Refining an antibody against a Streptomyces nitroreductase-family protein

A loop proline, its ring stiffening the backbone between acidic neighbours, marks this site, which also takes in a nearby helix. The target is a nitroreductase/quinone reductase family protein from an unclassified Streptomyces, and the binder is an antibody Fv. Every structure and effect described here comes from computation, not measurement.

Target sequence: MTSSIEEIITRFRANGGEVGGPFAGKHILLLHTVGRRSGQPLVNPLLYLTEGEALVVAGVNGGAEHDPQWVADLVAAGRATVELPDRQVVVRPYVLRGGDEYDRLYVRLLEYWSDLRAYSARAPRTIPIIKLERLAPAGCRVA

Starting binder: VH: QVQLVQSGAEVKKPGSSVKVSCKVSGGSIRNYVINWVRQAPGQGLEWMGRIAPSVGIANYAQKFQGRVTITADESTSTAYMELSSLRSEDTAVYYCARNDNPFALDIWGQGTMVTVSS VL: DIQMTQSPSSLSASVGDRVTITCQASQDIYTNLNWYQHKPGKAPNLLISDATSLQTGVPSRFSGSGSGTHFTFTISSLQPEDIATYYCQHLNYRRPATFGQGTKLEIK

Predicted starting complex, target first:
């Protein structure tokens, strides 16, 4: 039932952002990063929600011991391109690992995607929440 | 370097079908979206449809729905466009084109002239 | 569906002239607007993507601007090899590709 990352990306691009499976009806973005060690471009499909002008994602990595590589790659670059079904935007990351804003956004993410609770319980770390704030020229709005 | 190479010109009778091929060389068709665009004499560019070969999703312009079938064969890195029930108005140059930039058609085939005449 | 309206449908200009072509979208399409050059006997050639991004190898005399519903394509100093029909085009993953009707550019 789980599609490969390549299949998810292709479905996203061919099907108006709808990837099906466990993400049916969910908002997905494609985060473009560069591996900080390899220098290779990577595309990371992520579930997100919108808050104001920001796109909010989480470094879940299936509840694994370590953050997904894209978190470190994104922080190292300081910016990235987000591919949406209807546009591309350039973003700056703001990583949250605790505090009042973290707690508030965690509740919003959990309401949107209840599986987050199980992954948080499994992870021996605080799942980071990343706000992706647009750097694009005025007139570019996220969906 | 990626190139799209199309099949040769065709002359067809009204009511018949045509199948134009588009072979990807210098790369793999697997992760591309292949679009078909035509231009009738004296007219502008007209999008017909597209296919994502690796997942088998095809979309068609409403005007061509029911007459056009777009397919692909990953083993030969070739996409196909078949247009049935041909009319003289279907006389056109038919192009295939790739999405590489998320929202642009950056590489085009050389075009295939299809002439529909009695 | 989105309607793309180009203006003018044809124009004639002299070598060295500044040429401007406009494209109007029926809905807000952000910067998702491309410009193509189509010369007789050749395949269309992508010049500008995402309203303003010049493709590799395209001369700097070509430029694009705009966002939302109004877009402009400019040739700063017309050259003889620029004789072509120019098309604007909108595409995203939720919509069929939509071309403007084209602008035929001729040299006086």
């Amino acid at each position: 039932m789980t599609s490969s990352i390549e299949e998810i990306i292709t479905r996203f691009r061919a099907n108006g952002g709808e990837v099906g499976g466990p993400f049916a009806g969910k908002h997905i973005l494609l985060l473009h990063t560069v591996g900080r060690r390899s220098g290779q471009p990577l595309v990371n499909p992520l579930l997100y929600l919108t808050e104001g002008e920001a796109l909010v994602v989480a470094g879940v990595n299936g509840g694994a011991e370590h953050d997904p590589q894209w978190v470190a790659d994104l922080v190292a670059a300081g910016r990235a391109t987000v591919e949406l079904p209807d546009r591309q935007v350039v973003v700056r990351p703001y990583v949250l690992r605790g505090g009042d804003e973290y707690d508030r956004l965690y509740v919003r993410l959990l309401e949107y995607w209840s599986d987050l609770r199980a992954y948080s319980a499994r992870a021996p770390r605080t799942i980071p929440i990343i706000k992706l704030e647009r750097l694009a020229p005025a007139g570019c709005r996220v969906a | 370097q990626v190139q799209l190479v199309q099949s040769g010109a065709e002359v067809k009778k009204p009511g018949s079908s045509v199948k134009v091929s588009c072979k990807v060389s210098g790369g793999s068709i697997r992760n591309y979206v292949i679009n078909w665009v035509r231009q009738a004499p004296g007219q502008g560019l007209e999008w017909m449809g597209r296919i994502a070969p690796s997942v088998g999703i095809a979309n068609y312009a409403q005007k061509f729905q029911g007459r056009v079938t777009i397919t692909a064969d990953e083993s030969t890195s070739t996409a196909y466009m078949e247009l049935s029930s041909l009319r003289s108005e279907d006389t056109a140059v038919y192009y295939c084109a790739r999405n590489d930039n998320p929202f642009a058609l950056d590489i085009w085939g050389q075009g295939t002239m299809v002439t529909v005449s009695s | 569906d989105i309607q793309m309206t180009q203006s003018p449908s044809s124009l004639s200009a002299s070598v060295g002239d500044r040429v401007t072509i406009t494209c109007q979208a029926s809905q807000d399409i952000y910067t998702n607007l491309n410009w193509y050059q189509h010369k007789p006997g050749k395949a269309p050639n992508l010049l500008i993507s995402d309203a303003t991004s010049l493709q590799t190898g395209v001369p700097s005399r070509f430029s694009g601007s705009g966002s939302g519903t109004h877009f402009t394509f400019t040739i700063s100093s017309l050259q003889p090899e620029d004789i072509a029909t120019y098309y604007c085009q909108h595409l995203n993953y939720r919509r069929p590709a939509t071309f403007g009707q084209g602008t035929k550019l001729e040299i006086k």

Numbering runs sequentially along each chain. Each variant is compared with the template, the best design so far. At the start, the heavy chain touches the target's helix, both chains meet the stretch around target Pro85, and light-chain Tyr93 bridges the two regions.

What does heavy-chain P102V/light-chain Y93N do to binding? Result: it is predicted to impair it severely. In the template, heavy-chain Pro102 rests against target Glu83. Light-chain Tyr93 lies against target Phe12, Arg13 and Pro85, hydrogen-bonds to Glu83, and pairs its backbone with those of Gly16 and Pro85. The variant has no reliable placement, so neither swap can be singled out.

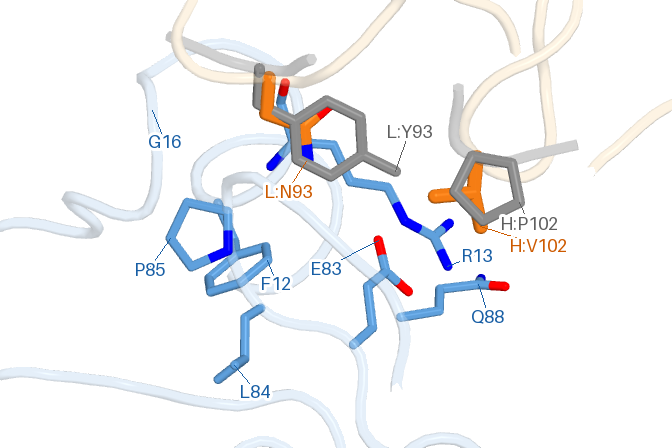
Light-chain Y93N and heavy-chain P102V near target Arg13, Glu83 and Pro85, with old side chains gray, new ones orange and target residues blue. Throughout, dashed lines are the polar contacts of just the one model drawn; the text goes by what most predictions agree on, which may be fewer bonds.

Would heavy-chain S54L/N99R outcompete the template? Result: plausibly yes, and it becomes the new template. Ser54 only grazes target Thr10, whereas the larger leucine lies along Glu6, Glu7 and Thr10, probably covering their nonpolar carbons. Asn99 has no lasting contact, but arginine reaches far enough to hydrogen-bond to the backbone of target Arg13. Heavy-chain Arg30 and Asn31 also gain a salt bridge and a hydrogen bond, respectively, to target Glu6. Either swap or both may be responsible.

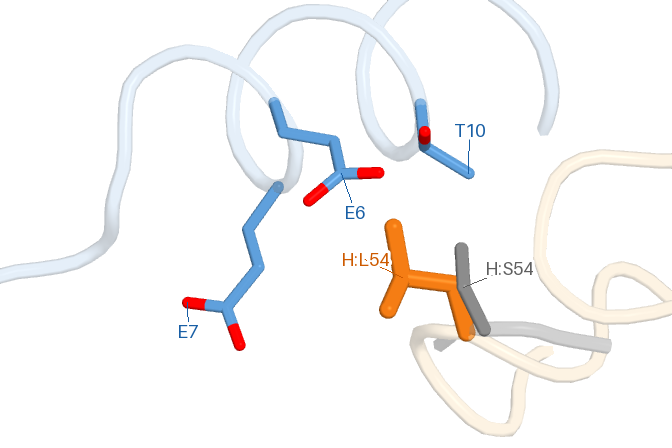
Heavy-chain S54L beside target Glu6, Glu7 and Thr10.

With light-chain Y93F/R94H, does the binder hold on any differently? Result: yes, its predicted hold is far weaker. Phenylalanine lacks the hydroxyl with which Tyr93 can bond to target Glu83. Histidine is shorter than Arg94, which lies against target Gly16 and Pro85 and bonds to the Gly16 backbone. Either loss could matter, but the variant's position is too uncertain to tell.

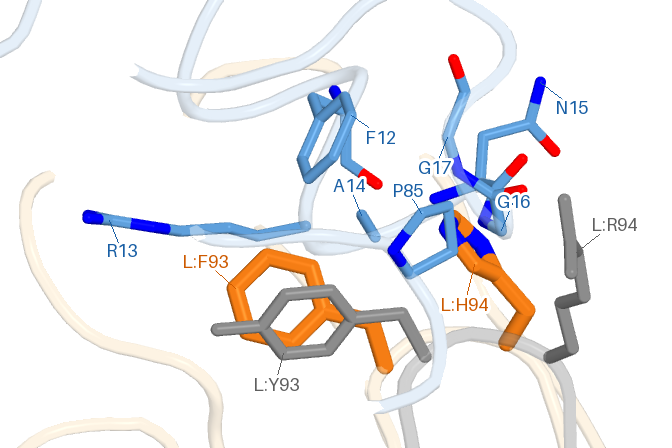
Light-chain Y93F/R94H overlaid on the template's pose, near target Phe12, Gly16 and Pro85.

Would light-chain T31N/Y93Q make the binder better? Result: probably not; it looks far worse in the prediction, with no dependable docking. Thr31 has no stable target contact, so suspicion falls on position 93. Glutamine can donate hydrogen bonds, but its flexible side chain may fit poorly between the target's helix and loop.

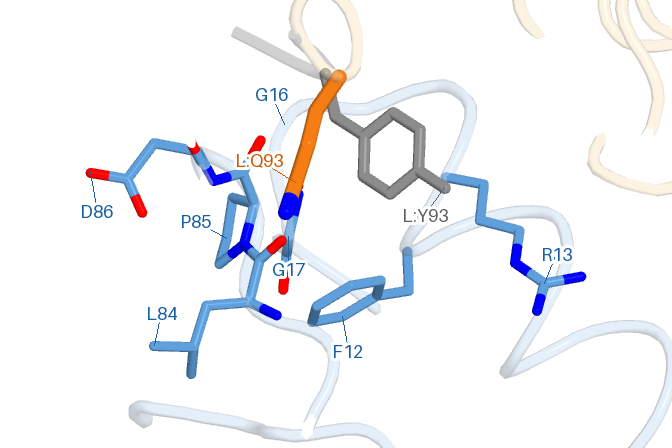
Light-chain Y93Q overlaid on the template's pose, near target Phe12, Arg13 and Pro85.

How would you describe the impact of heavy-chain N31E/light-chain Y93E? Result: strongly negative, by prediction. Heavy-chain Asn31 hydrogen-bonds to target Glu6, and light-chain Tyr93 to target Glu83. Each swap would set an acid opposite an acid. Repulsion is a reasonable inference, though no trustworthy complex emerges to show it.

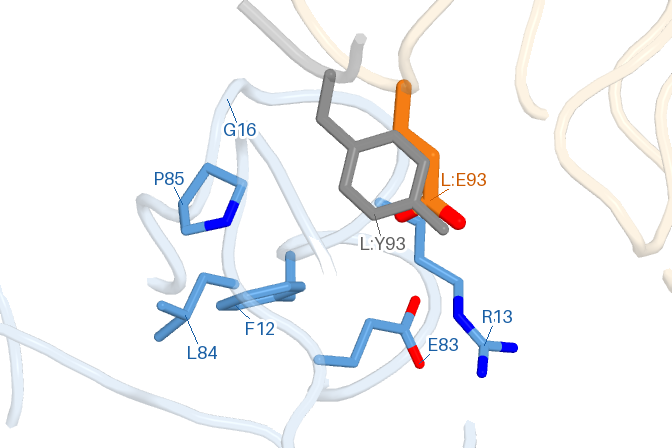
Light-chain Y93E overlaid on the template's pose, near target Arg13, Glu83 and Pro85.

Should you prioritize making light-chain D50E/N92P? Result: no, predicted binding falls sharply and the placement becomes uncertain. Asp50 has no persistent contact in this template, while Asn92 sits against target Asp86. Proline removes a polar side chain and restricts the backbone, which might distort the loop carrying light-chain Tyr93.

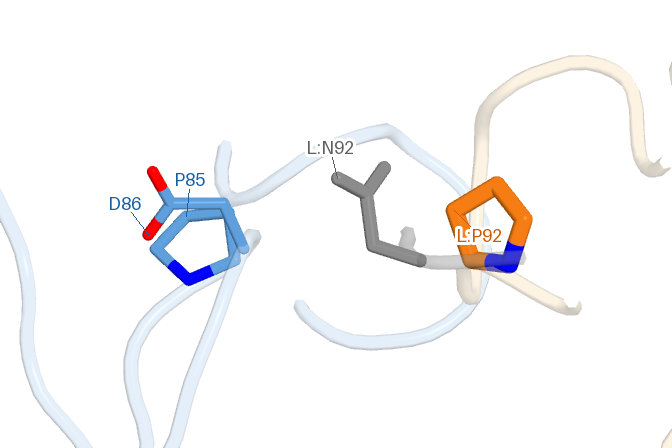
Light-chain N92P overlaid on the template's pose, beside target Pro85 and Asp86.

And heavy-chain N101S/light-chain N92L: what happens to binding? Result: it is expected to suffer greatly. Heavy-chain Asn101 touches target Arg13, which the shorter serine may not reach. Leucine at light-chain 92 would put a greasy group beside the charged target Asp86. Without a credible complex, both explanations remain guesses.

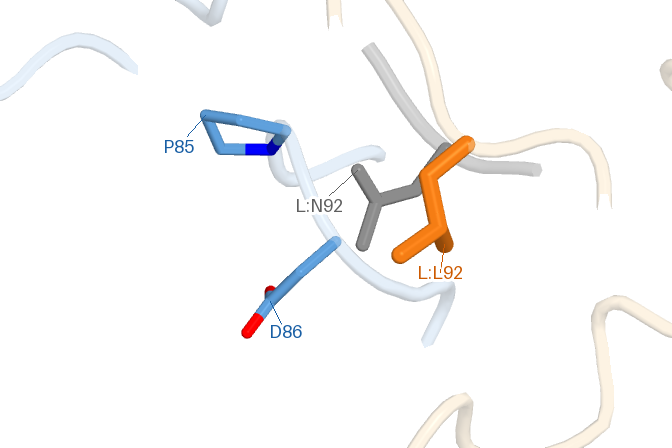
Light-chain N92L overlaid on the template's pose, beside target Pro85 and Asp86.

Would heavy-chain P102I/light-chain Y93N beat the template for the target? Result: yes, it is predicted to, and both swaps are carried forward. Heavy-chain Ile102 touches target Gln88, as the proline does in this template. Light-chain Asn93 keeps the tyrosine's hydrogen bonds and its contact with target Phe12, Arg13 and Pro85, and its compact amide adds a bond to the Leu84 backbone.

Elsewhere, heavy-chain Arg50 gains a bond to the backbone of target Ala14. Heavy-chain Arg99 loses its backbone bond to target Arg13 and sits close to that like charge. Y93N fared badly alongside P102V on the starting design, so its value seems to depend on its surroundings.

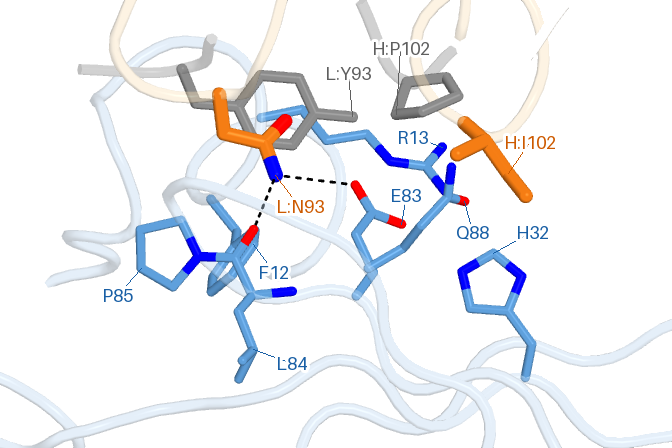
Light-chain Y93N and heavy-chain P102I near target Glu83, Leu84, Pro85 and Gln88.

Does heavy-chain I57K/light-chain N93Y change the binder's grip? Result: yes, the modelled grip is much poorer, with no settled placement. Heavy-chain Ile57 covers target Ala14, whose small nonpolar side chain offers lysine no charge partner. Restoring light-chain Tyr93 would likely forfeit the bond to target Leu84, but earlier templates tolerate tyrosine, making lysine the stronger suspect.

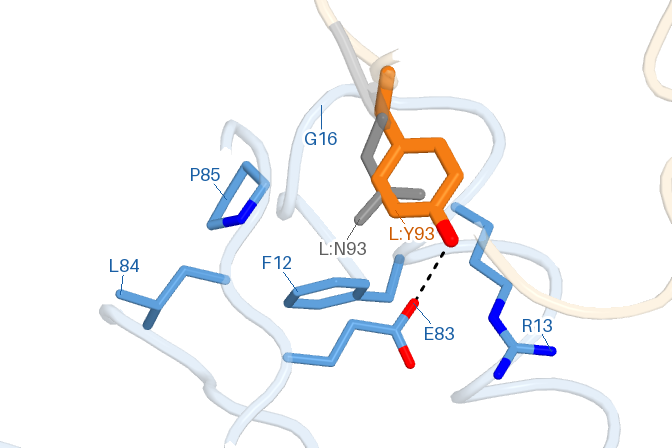
Light-chain N93Y near target Glu83, Leu84 and Pro85.

Would heavy-chain V33I/D100G improve the binder? Result: probably not; predicted binding is about the same, and the template stays. Neither original residue has a lasting contact. Ile33, a carbon larger than valine, reaches target Arg13 and Ala14, and Gly100 brushes Arg13. However, heavy-chain Asn101 loses a backbone bond to target Arg13, and heavy-chain Ile102 leaves target Gln88. Gains and losses may cancel.

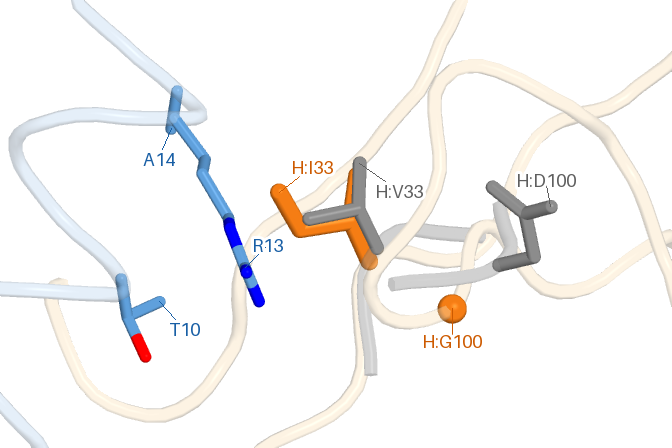
Heavy-chain V33I/D100G near target Thr10, Arg13 and Ala14.

What impact does heavy-chain N31R/R99Q have? Result: most likely a very negative one, as computed. Arg31 turns the hydrogen bond with target Glu6 into a salt bridge. But Arg99 lies against target Arg13 and forms a salt bridge with Glu83, and the neutral, shorter glutamine keeps neither contact. Heavy-chain Arg50 and Asn101 also lose their bonds to target Ala14 and Arg13. This suggests that Arg99 helps organize the interface despite the like charge nearby.

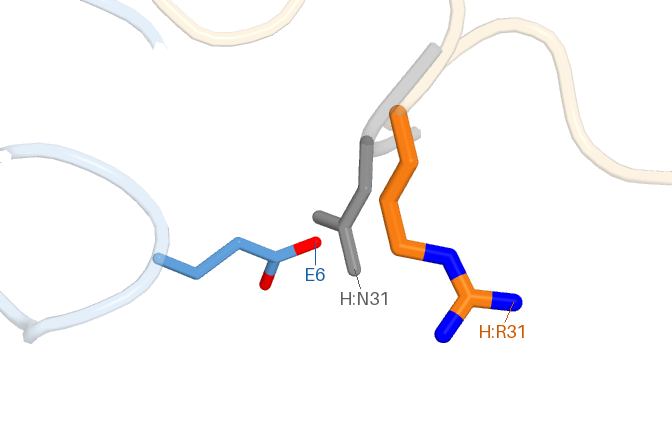
Heavy-chain N31R beside target Glu6.

Does heavy-chain N31S/R99P deserve priority? Result: no, expected binding drops steeply and no reliable complex forms. Serine could still donate a hydrogen bond to target Glu6. Proline cannot replace the salt bridge from Arg99 to target Glu83 and may bend the binder's loop, so it is the likelier cause.

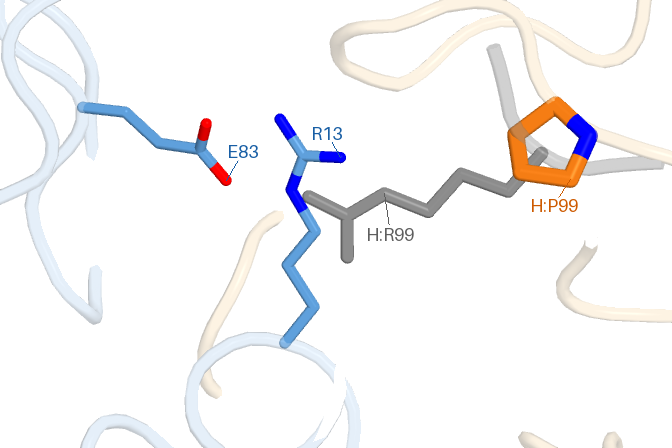
Heavy-chain R99P overlaid on the template's pose, near target Arg13 and Glu83.

How does heavy-chain R50Y/L54Y affect binding? Result: a large loss is predicted. Arg50 bonds to the backbone of target Ala14, and Leu54 fits against target Glu6, Glu7 and Thr10. Bulky rings might crowd the helix at either spot, although the variant's orientation is too doubtful to confirm this.

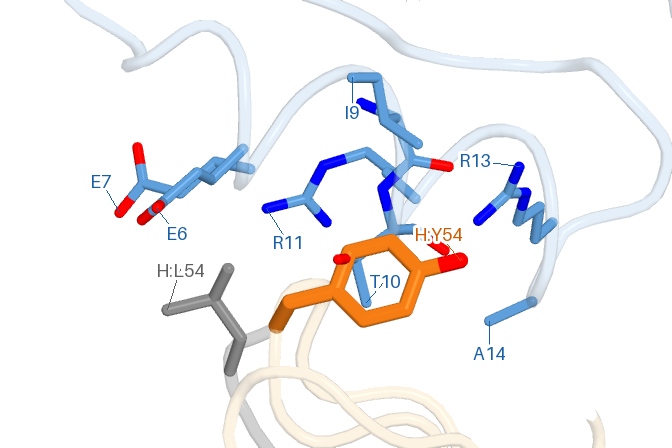
Heavy-chain L54Y overlaid on the template's pose, near target Glu6, Glu7 and Thr10.

Would heavy-chain N31S/V33I outcompete the template? Result: plausibly yes, according to the prediction, and it becomes the template. Ser31 keeps the hydrogen bond to target Glu6 and now nestles against that residue. Ile33 reaches target Arg13, where valine makes no stable contact. Neither swap is tested alone, but serine's presence here points further toward R99P as the earlier problem.

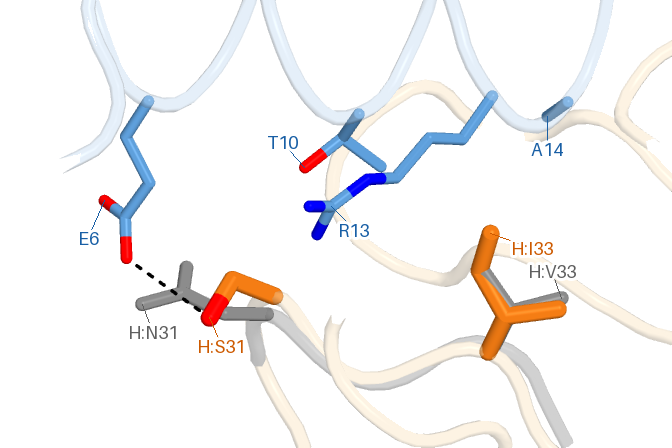
Heavy-chain N31S/V33I near target Glu6, Arg13 and Ala14.

Does heavy-chain R30K/light-chain T52S alter the binder's hold? Result: not really; it is predicted to be much as before, so the template is kept. Heavy-chain Lys30 preserves the salt bridge to target Glu6, suggesting that either positive side chain serves. Light-chain Ser52 merely skims target Ala138, where threonine has no lasting contact.

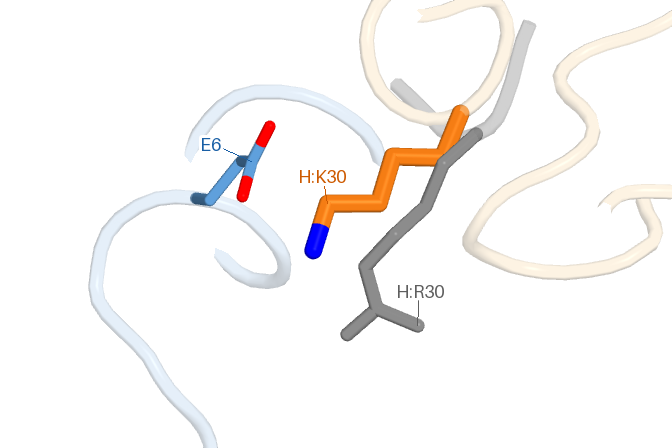
Heavy-chain R30K beside target Glu6.

The best design carries heavy-chain N31S/V33I/S54L/N99R/P102I and light-chain Y93N. It is predicted to bind far better than the start, with a confidently modelled interface.

Final binder: VH: QVQLVQSGAEVKKPGSSVKVSCKVSGGSIRSYIINWVRQAPGQGLEWMGRIAPLVGIANYAQKFQGRVTITADESTSTAYMELSSLRSEDTAVYYCARRDNIFALDIWGQGTMVTVSS VL: DIQMTQSPSSLSASVGDRVTITCQASQDIYTNLNWYQHKPGKAPNLLISDATSLQTGVPSRFSGSGSGTHFTFTISSLQPEDIATYYCQHLNNRRPATFGQGTKLEIK

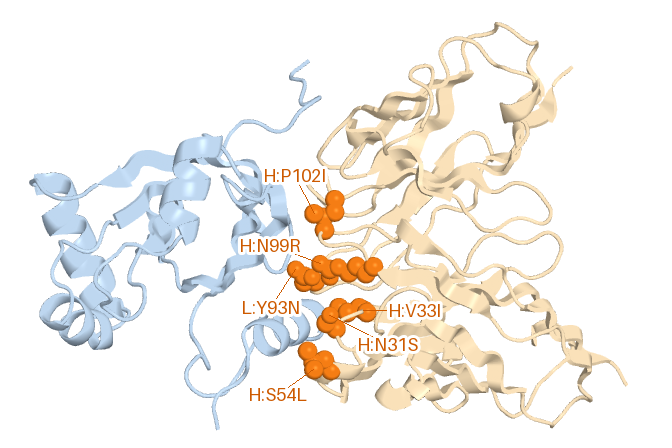
The whole final complex, with the target pale blue, the binder pale orange and side chains that differ from the start shown as orange spheres.

Because the swaps come in pairs, preferences at single positions are inferences. Along the target's helix, the predictions favor a positive residue at heavy-chain 30 and a small hydrogen-bond donor at 31, both facing Glu6. They favor aliphatic side chains at heavy-chain 33, 54, 55 and 57 to cover the helix surface, with heavy-chain Arg50 bonding to the backbone of target Ala14. Heavy-chain Arg99 pairs with target Glu83, and heavy-chain Asn101 bonds to target Arg13.

Around target Pro85, the predictions favor light-chain Asn92, Asn93 and Arg94, which bond to the target's backbone, with Asn93 also serving Glu83. The rings of heavy-chain Phe103 and light-chain Tyr30 rest against target Arg87. The predictions argue against acids facing target Glu6 or Glu83, proline or leucine at light-chain 92, giving up heavy-chain Arg99, lysine at heavy-chain 57, and paired tyrosines at heavy-chain 50 and 54.